# Mutating a minibinder against a HicB-like antitoxin domain

The target is the HicB-like antitoxin of toxin-antitoxin system domain-containing protein from Campylobacterales.

Target sequence: MKKNLDYYMNLDYEIIVKKVKPEDGAGWFAYYKDFKGVMGDGESADEALQSAQEAFKAFVTVMLESKESIAEPNEADKSLRINISMPERLVKKIDDFIAPLHLTRSAFLQKVAMKEIGA

Starting binder: MKGLSKKDLGLVVLVMKSNPRGFKRFLKENNIDEKDLTIEQAIELIKKIQSDPKYRAPGHDDQAEKDLKKALKILKKALAQ

Predicted structure:
């Protein structure tokens, strides 16, 4: 199966939509939970969602043209916040690795853990 | 936009699509039709997004800052040609 623009646009990525506080400019804000810098806004929740999806379309287009890998969705489930401690050099290596992928630390660690567990 | 590779144009489009209120505000303030946006105008827009919170998305993060810097560099290079 070739993984083209339509493939990624139809994957079940988690998109967060939030109402923006008046002191922060009001309106609505949306972003892709697993990615950094892929976001949108609008005067309604629906408009913000559509805006974020247009940004994602542009993101996927750039990544495909660059022949860069695009992380697929992590399993949707309730989030549990945890506190961890890691060597600073390792955190930096992780951040350097995920930056060009626009991937969050959380999304990256989830994928690595799932791969190691065999899921 | 003329003189940009597909990859470079895609990054510029990503930056603009991620800051839609800023983009719409800029077009309205300068009476620009979106399809007629020039490289010089795109540079001005990106500088506005970098300097004025009214032009950027509420969730502006460090990756957005990096993407803005890359897009600005791309556009300045294209203008110099």
């Amino acid at each position: 199966m070739k993984k083209n623009l339509d493939y990624y646009m139809n994957l079940d990525y988690e998109i967060i939509v939030k109402k923006v506080k008046p002191e922060d400019g009001a309106g609505w804000f949306a972003y892709y939970k697993d990615f950094k810098g892929v976001m949108g806004d609008g005067e309604s929740a629906d408009e913000a969602l559509q805006s974020a999806q247009e940004a994602f379309k542009a993101f996927v287009t750039v990544m495909l043209e660059s022949k860069e890998s695009i992380a697929e969705p992590n399993e949707a489930d309730k989030s549990l916040r945890i506190n961890i401690s890691m060597p600073e050099r390792l955190v930096k290596k992780i951040d350097d690795f995920i930056a060009p992928l626009h991937l969050t630390r959380s999304a990256f660690l989830q994928k690595v853990a799932m791969k190691e567990i065999g899921a | 936009m003329k003189g940009l590779s597909k990859k470079d144009l895609g990054l510029v489009v990503l930056v603009m699509k991620s800051n839609p209120r800023g983009f719409k505000r800029f077009l309205k303030e300068n009476n620009i039709d979106e399809k007629d946006l020039t490289i010089e105008q795109a540079i001005e827009l990106i500088k506005k997004i970098q300097s004025d919170p009214k032009y950027r998305a509420p969730g502006h993060d460090d990756q957005a800052e990096k993407d803005l810097k890359k897009a600005l560099k791309i556009l300045k290079k294209a203008l110099a040609q």

All structures and effects described here come from a prediction model and may not reflect real binding.

## Variant 1: Leu11 to Gln, Gly59 to Lys and His60 to Met

In the starting binder, Leu11 grazed the target's Val62, while the loop residues Gly59 and His60 lay loosely against its Met39, with Gly59 also near its Phe29. The predicted effect of the three mutations on binding was strongly positive, making this the running best.

Gln11 remained peripheral, but Lys59 now rested on the target's Phe29 and Met60 on its Met39. Covering these hydrophobic side chains may have helped, though no mutation can be credited individually.

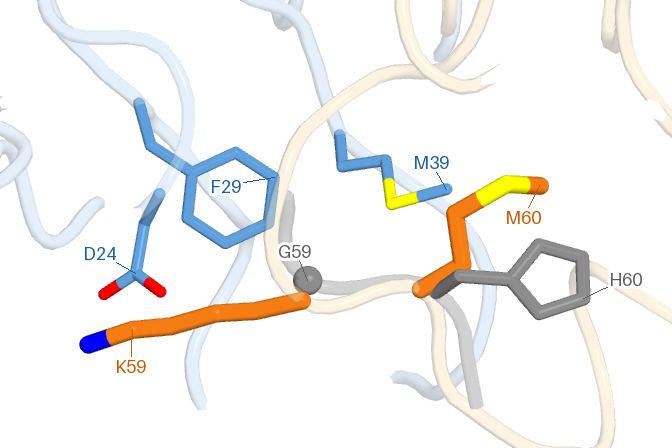
Gly59 to Lys and His60 to Met near the target's Asp24, Phe29 and Met39, with old side chains gray, new ones orange and target residues blue. Only one of the repeated predictions is pictured each time, with dashes for its possible hydrogen bonds; a bond that most other predictions lack is treated as absent in the text.

## Variant 2: Asp67 to Lys

Asp67, in the binder's fourth helix, only brushed the target's Gly37 and His102. The variant's predicted affinity decreased sharply, and it was discarded.

Lys67 leaned on the target's Gly37 and hydrogen-bonded to the backbone of its Lys36. Placing a positive charge beside that lysine may have cost more than the bond returned.

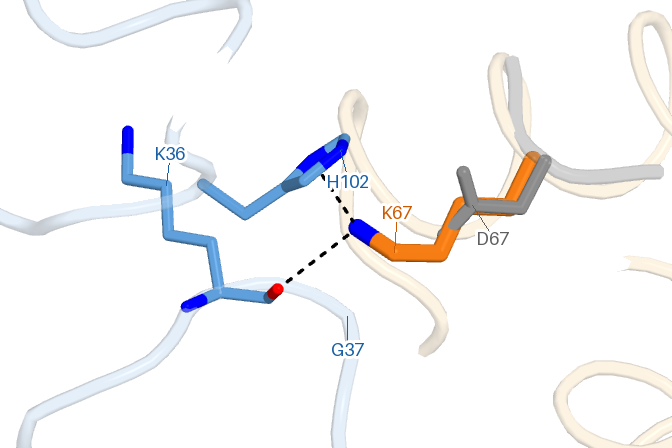
Asp67 to Lys beside the target's Lys36, Gly37 and His102.

## Variant 3: Gly10 to Ala

Gly10, in the binder's first helix, made glancing contact with the target's Ala58 and Val62. For this binder, alanine was predicted to help binding, and it was carried forward.

The added methyl group met the target's Thr61. Alanine also suits a helix better than glycine does, so either effect could have contributed.

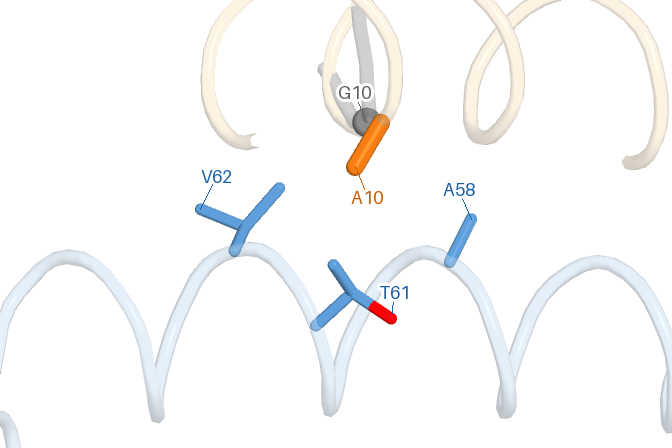
Gly10 to Ala facing the target's Ala58, Thr61 and Val62.

## Variant 4: Pro58 to Ile

The binder's loop residue Pro58 nestled against the target's Val20, Phe29 and Asp41. Benchmarked against the running best, the isoleucine variant ranked lower for predicted binding and was dropped.

Ile58 kept only the contact with Val20. Proline's compact ring probably fits this patch better and helps hold the loop in shape.

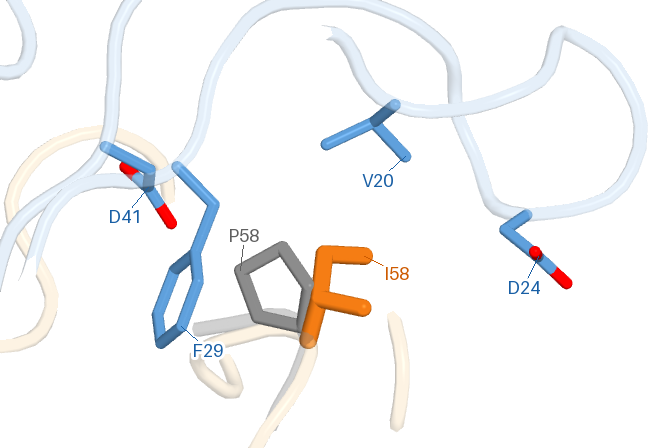
Pro58 to Ile among the target's Val20, Asp24, Phe29 and Asp41.

## Variant 5: Pro20 to Gly

Pro20, in the binder's second helix, sat against the target's Gly40, Asp41 and Ser51. Versus the running best, the glycine variant was predicted to bind better, and it took over.

Gly20 traded those contacts for a backbone hydrogen bond to the target's Asp41. Unlike proline, glycine has a backbone NH to donate, and its small size may ease the approach to this strand.

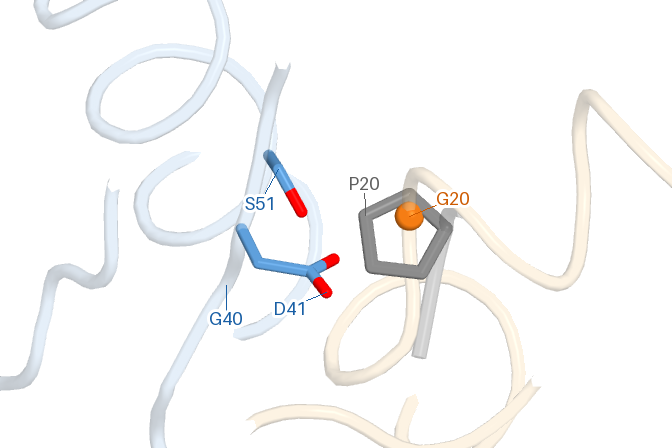
Pro20 to Gly near the target's Gly40, Asp41 and Ser51.

## Variant 6: Arg21 to His, Gln63 to Thr and Ala64 to Tyr

The binder's Arg21 formed salt bridges with the target's Asp41 and Glu43 and hydrogen bonds to the backbone of Gly25 and Ala26. The binder's Gln63 touched the target's Lys36, Gly37 and His102, and its Ala64 touched the target's Met39. In this variant, the modelled interaction was preserved, leaving the running best unchanged.

His21 lost the salt bridges but hydrogen-bonded to Glu43 and kept a backbone bond to Asp41. Thr63 reached only Lys36, and Tyr64 stayed on Met39. Gains and losses may have cancelled.

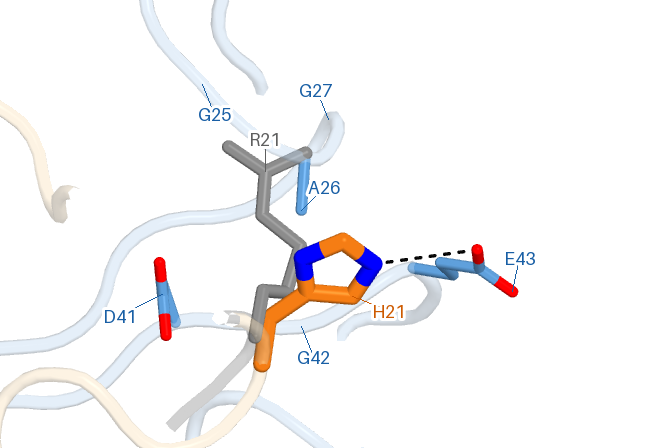
Arg21 to His between the target's Gly25 to Gly27 and Asp41 to Glu43 segments.

## Variant 7: Asn19 to His

Asn19, in a binder loop, skimmed the target's Asp41. The computed effect of histidine on binding was neutral, and it was not kept.

His19 came only loosely near the target's Met39 and Asp41, probably too little contact to matter.

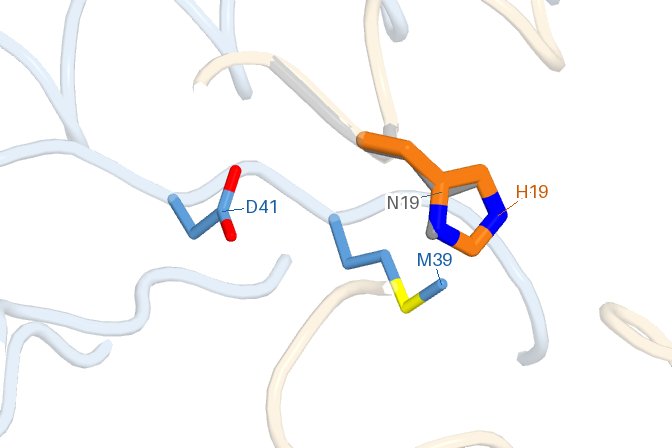
Asn19 to His near the target's Met39 and Asp41.

## Variant 8: Ala57 to Asn

The binder's loop residue Ala57 rested on the target's Phe29. The variant's predicted affinity was maintained, so alanine stayed.

Asn57 met the target's Met39 and Asp41 and hydrogen-bonded to its Gly40 backbone. Meanwhile, the binder's Arg21 and Lys24 lost salt bridges to the target's Asp41 and Glu47, perhaps offsetting the gain.

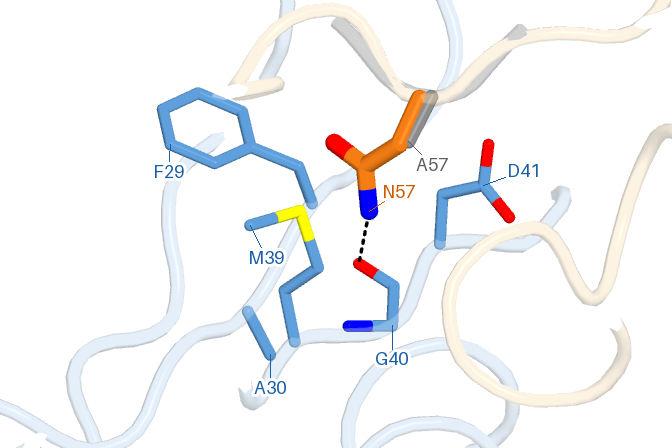
Ala57 to Asn beside the target's Phe29, Ala30, Met39, Gly40 and Asp41.

## Variant 9: Ala10 to Gly

The binder's Ala10 touched the target's Thr61. Restoring glycine was predicted to be binding-neutral, and alanine was retained.

Gly10 again hovered near the target's Ala58 and Val62. The contacts do not explain why alanine helped earlier yet was dispensable here, so its advantage is uncertain.

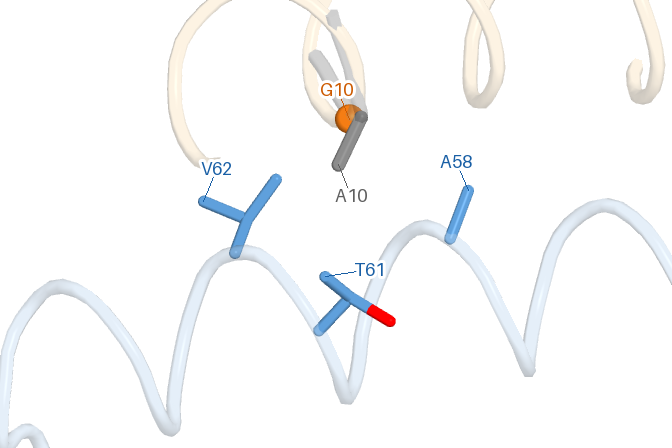
Ala10 to Gly facing the target's Ala58, Thr61 and Val62.

## Variant 10: Arg21 to Trp

The binder's Arg21 linked the target's acidic Asp41 and Glu43 to its loop at Gly25 and Ala26. Benchmarked against the running best, the tryptophan variant ranked about equally for predicted binding and was set aside.

Trp21 lay across the target's Ala26, Gly27, Asp41, Gly42 and Glu43, keeping the backbone bond to Asp41. Broad surface contact apparently can substitute for charge pairing here.

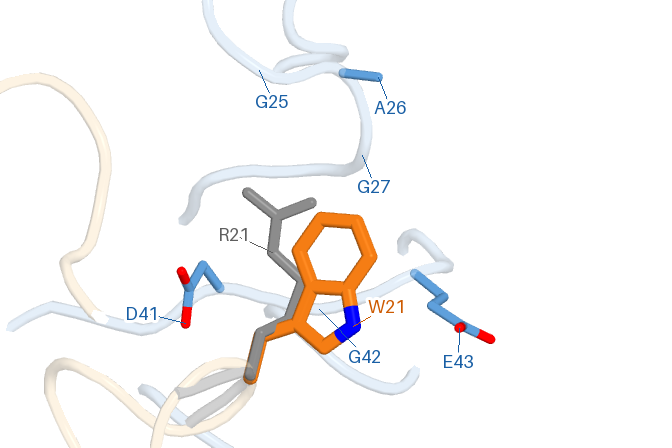
Arg21 to Trp between the target's Gly25 to Gly27 and Asp41 to Glu43 segments.

## Variant 11: Ala10 to Val

The binder's Ala10 pointed its methyl group at the target's Thr61. Versus the running best, the valine variant was predicted to bind far worse and was rejected.

Val10 instead contacted the target's Phe59, Val62 and His102, and the binder's Lys6 lost its salt bridge to the target's Glu65. The branched side chain probably forced the helix to shift from a spot that accommodates glycine or alanine.

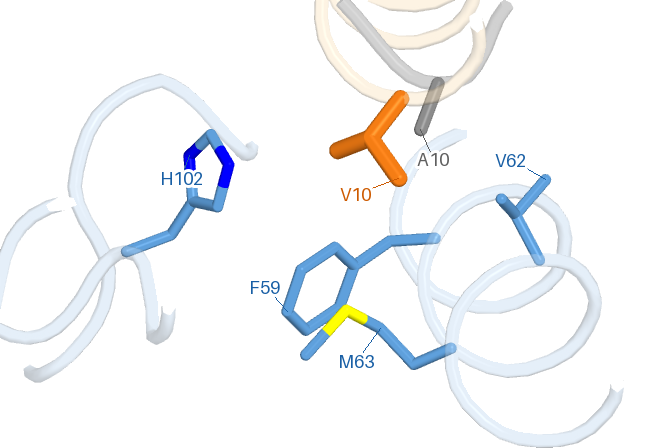
Ala10 to Val, with the old binder laid onto the new pose, near the target's Phe59, Val62, Met63 and His102.

## Variant 12: Leu14 to Ser

Leu14, in the binder's first helix, lay against the target's Ala55 and Phe59. In the serine variant, the modelled interaction was preserved, and the running best stood.

Ser14 touched the target's Ala58 instead. Although leucine looks suited to this hydrophobic surface, its bulk seems not to be essential.

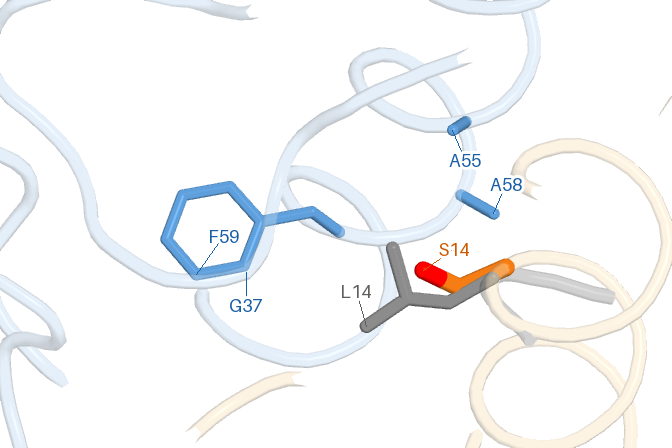
Leu14 to Ser near the target's Gly37, Ala55, Ala58 and Phe59.

## Variant 13: Asp67 to Gln

The binder's Asp67 sat just at the edge of the target's Gly37 and His102. The predicted effect of glutamine on binding was neutral, so it was not adopted.

Gln67 settled against Gly37. Since losing the negative charge was tolerated, lysine's earlier penalty more likely came from its positive charge or longer reach.

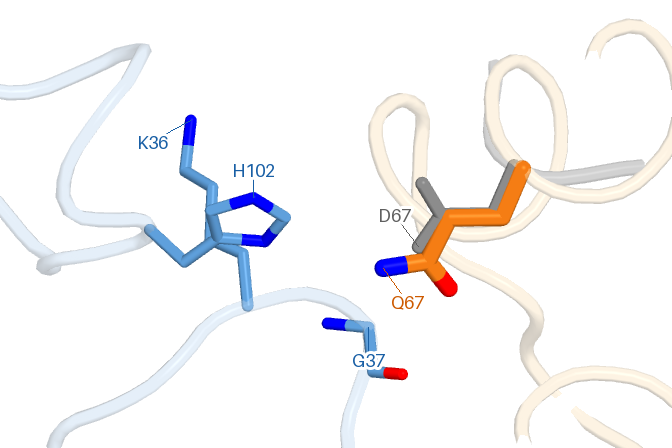
Asp67 to Gln beside the target's Lys36, Gly37 and His102.

## Variant 14: Lys7 to Asn

Lys7, in the binder's first helix, ran alongside the target's Glu65. The variant's expected affinity was maintained, and lysine remained.

Asn7 kept that contact and hydrogen-bonded to the target's Ser66 and Val62 backbone. Such bonds may gain little if they merely replace bonds to water.

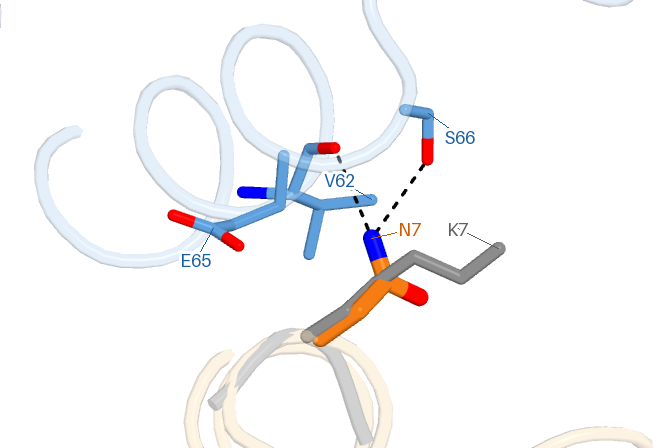
Lys7 to Asn near the target's Val62, Glu65 and Ser66.

## Variant 15: Asp61 to Asn

The binder's loop residue Asp61 touched the target's Lys36 and hydrogen-bonded to its Gly37 backbone. For this binder, asparagine was predicted to help binding, and the variant became the running best.

Asn61 itself made only faint contacts, but the binder's Ser18 gained a hydrogen bond to that Gly37 backbone, and its Gln63 gained one to the target's His102. Removing a negative charge near backbone carbonyls may have let these neighbors settle.

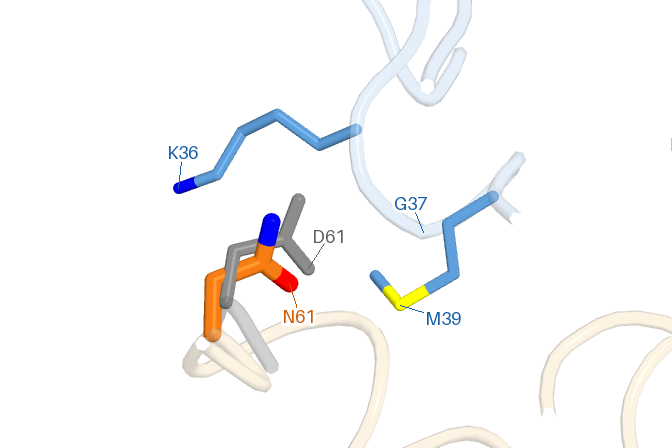
Asp61 to Asn near the target's Lys36, Gly37 and Met39.

## Variant 16: Ala57 to His

The binder's Ala57 still contacted the target's Phe29. Benchmarked against the running best, the histidine variant ranked about equally for predicted binding and was not carried forward.

His57 spread over the target's Phe29 and Met39 to Asp41, hydrogen-bonding to the Ala30 and Gly40 backbone. As with asparagine here, the binder's Arg21 lost its salt bridge to Asp41, suggesting a trade-off.

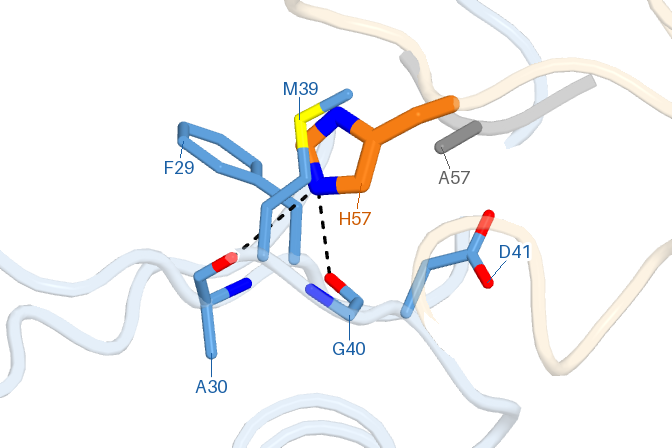
Ala57 to His beside the target's Phe29, Ala30, Met39, Gly40 and Asp41.

## Variant 17: Ala10 to Gly

The binder's Ala10 now touched both Ala58 and Thr61 of the target. Versus the running best, the glycine variant was predicted to bind about equally well, and alanine stayed.

Gly10 only brushed the target's Ala58 and Val62. Staying small seems to matter more here than having a methyl group.

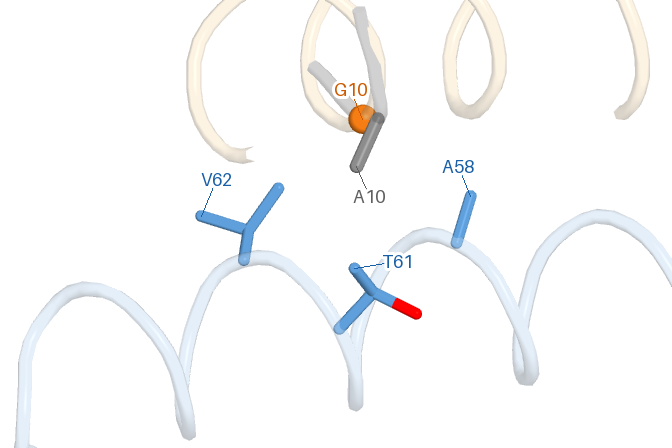
Ala10 to Gly facing the target's Ala58, Thr61 and Val62.

## The final design

Variant 15 was the best overall, carrying Gly10 to Ala, Leu11 to Gln, Pro20 to Gly, Gly59 to Lys, His60 to Met and Asp61 to Asn. It was predicted to bind far better than the starting design, with a confidently modelled interface.

Final binder: MKGLSKKDLAQVVLVMKSNGRGFKRFLKENNIDEKDLTIEQAIELIKKIQSDPKYRAPKMNDQAEKDLKKALKILKKALAQ

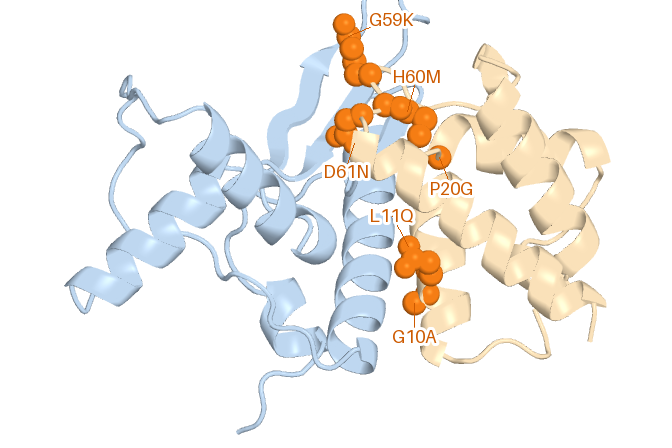
The final complex, with the target pale blue, the binder pale orange and side chains that differ from the start as orange spheres.

## What this target wants from a binder

Along the target's helix from Ser51 to Ser66, the predictions favor a close-fitting binder helix with alanine or glycine at position 10. The binder's Lys6 and Lys17 pair with the target's Glu65 and Glu54, while positions 7 and 14 tolerate smaller polar residues.

At the target's Met39 to Asp41 strand, they favor backbone hydrogen bonding, supplied by the binder's Ser18, Gly20 and Arg21. Position 21 accepts either arginine's salt bridges or tryptophan's broad ring. The target's Phe29 is covered by the binder's Ala57, Pro58 and Lys59, the last introduced together with Gln11 and Met60. Near the target's Lys36, Gly37 and His102, the binder's Gln63 makes contact, and neutral asparagine is favored over aspartate at binder position 61.

The substitutions to avoid in the binder, by these predictions, are valine at 10, lysine at 67, isoleucine at 58 and a return to proline at 20. Extra hydrogen bonds alone, as at positions 7 and 57, brought no predicted gain.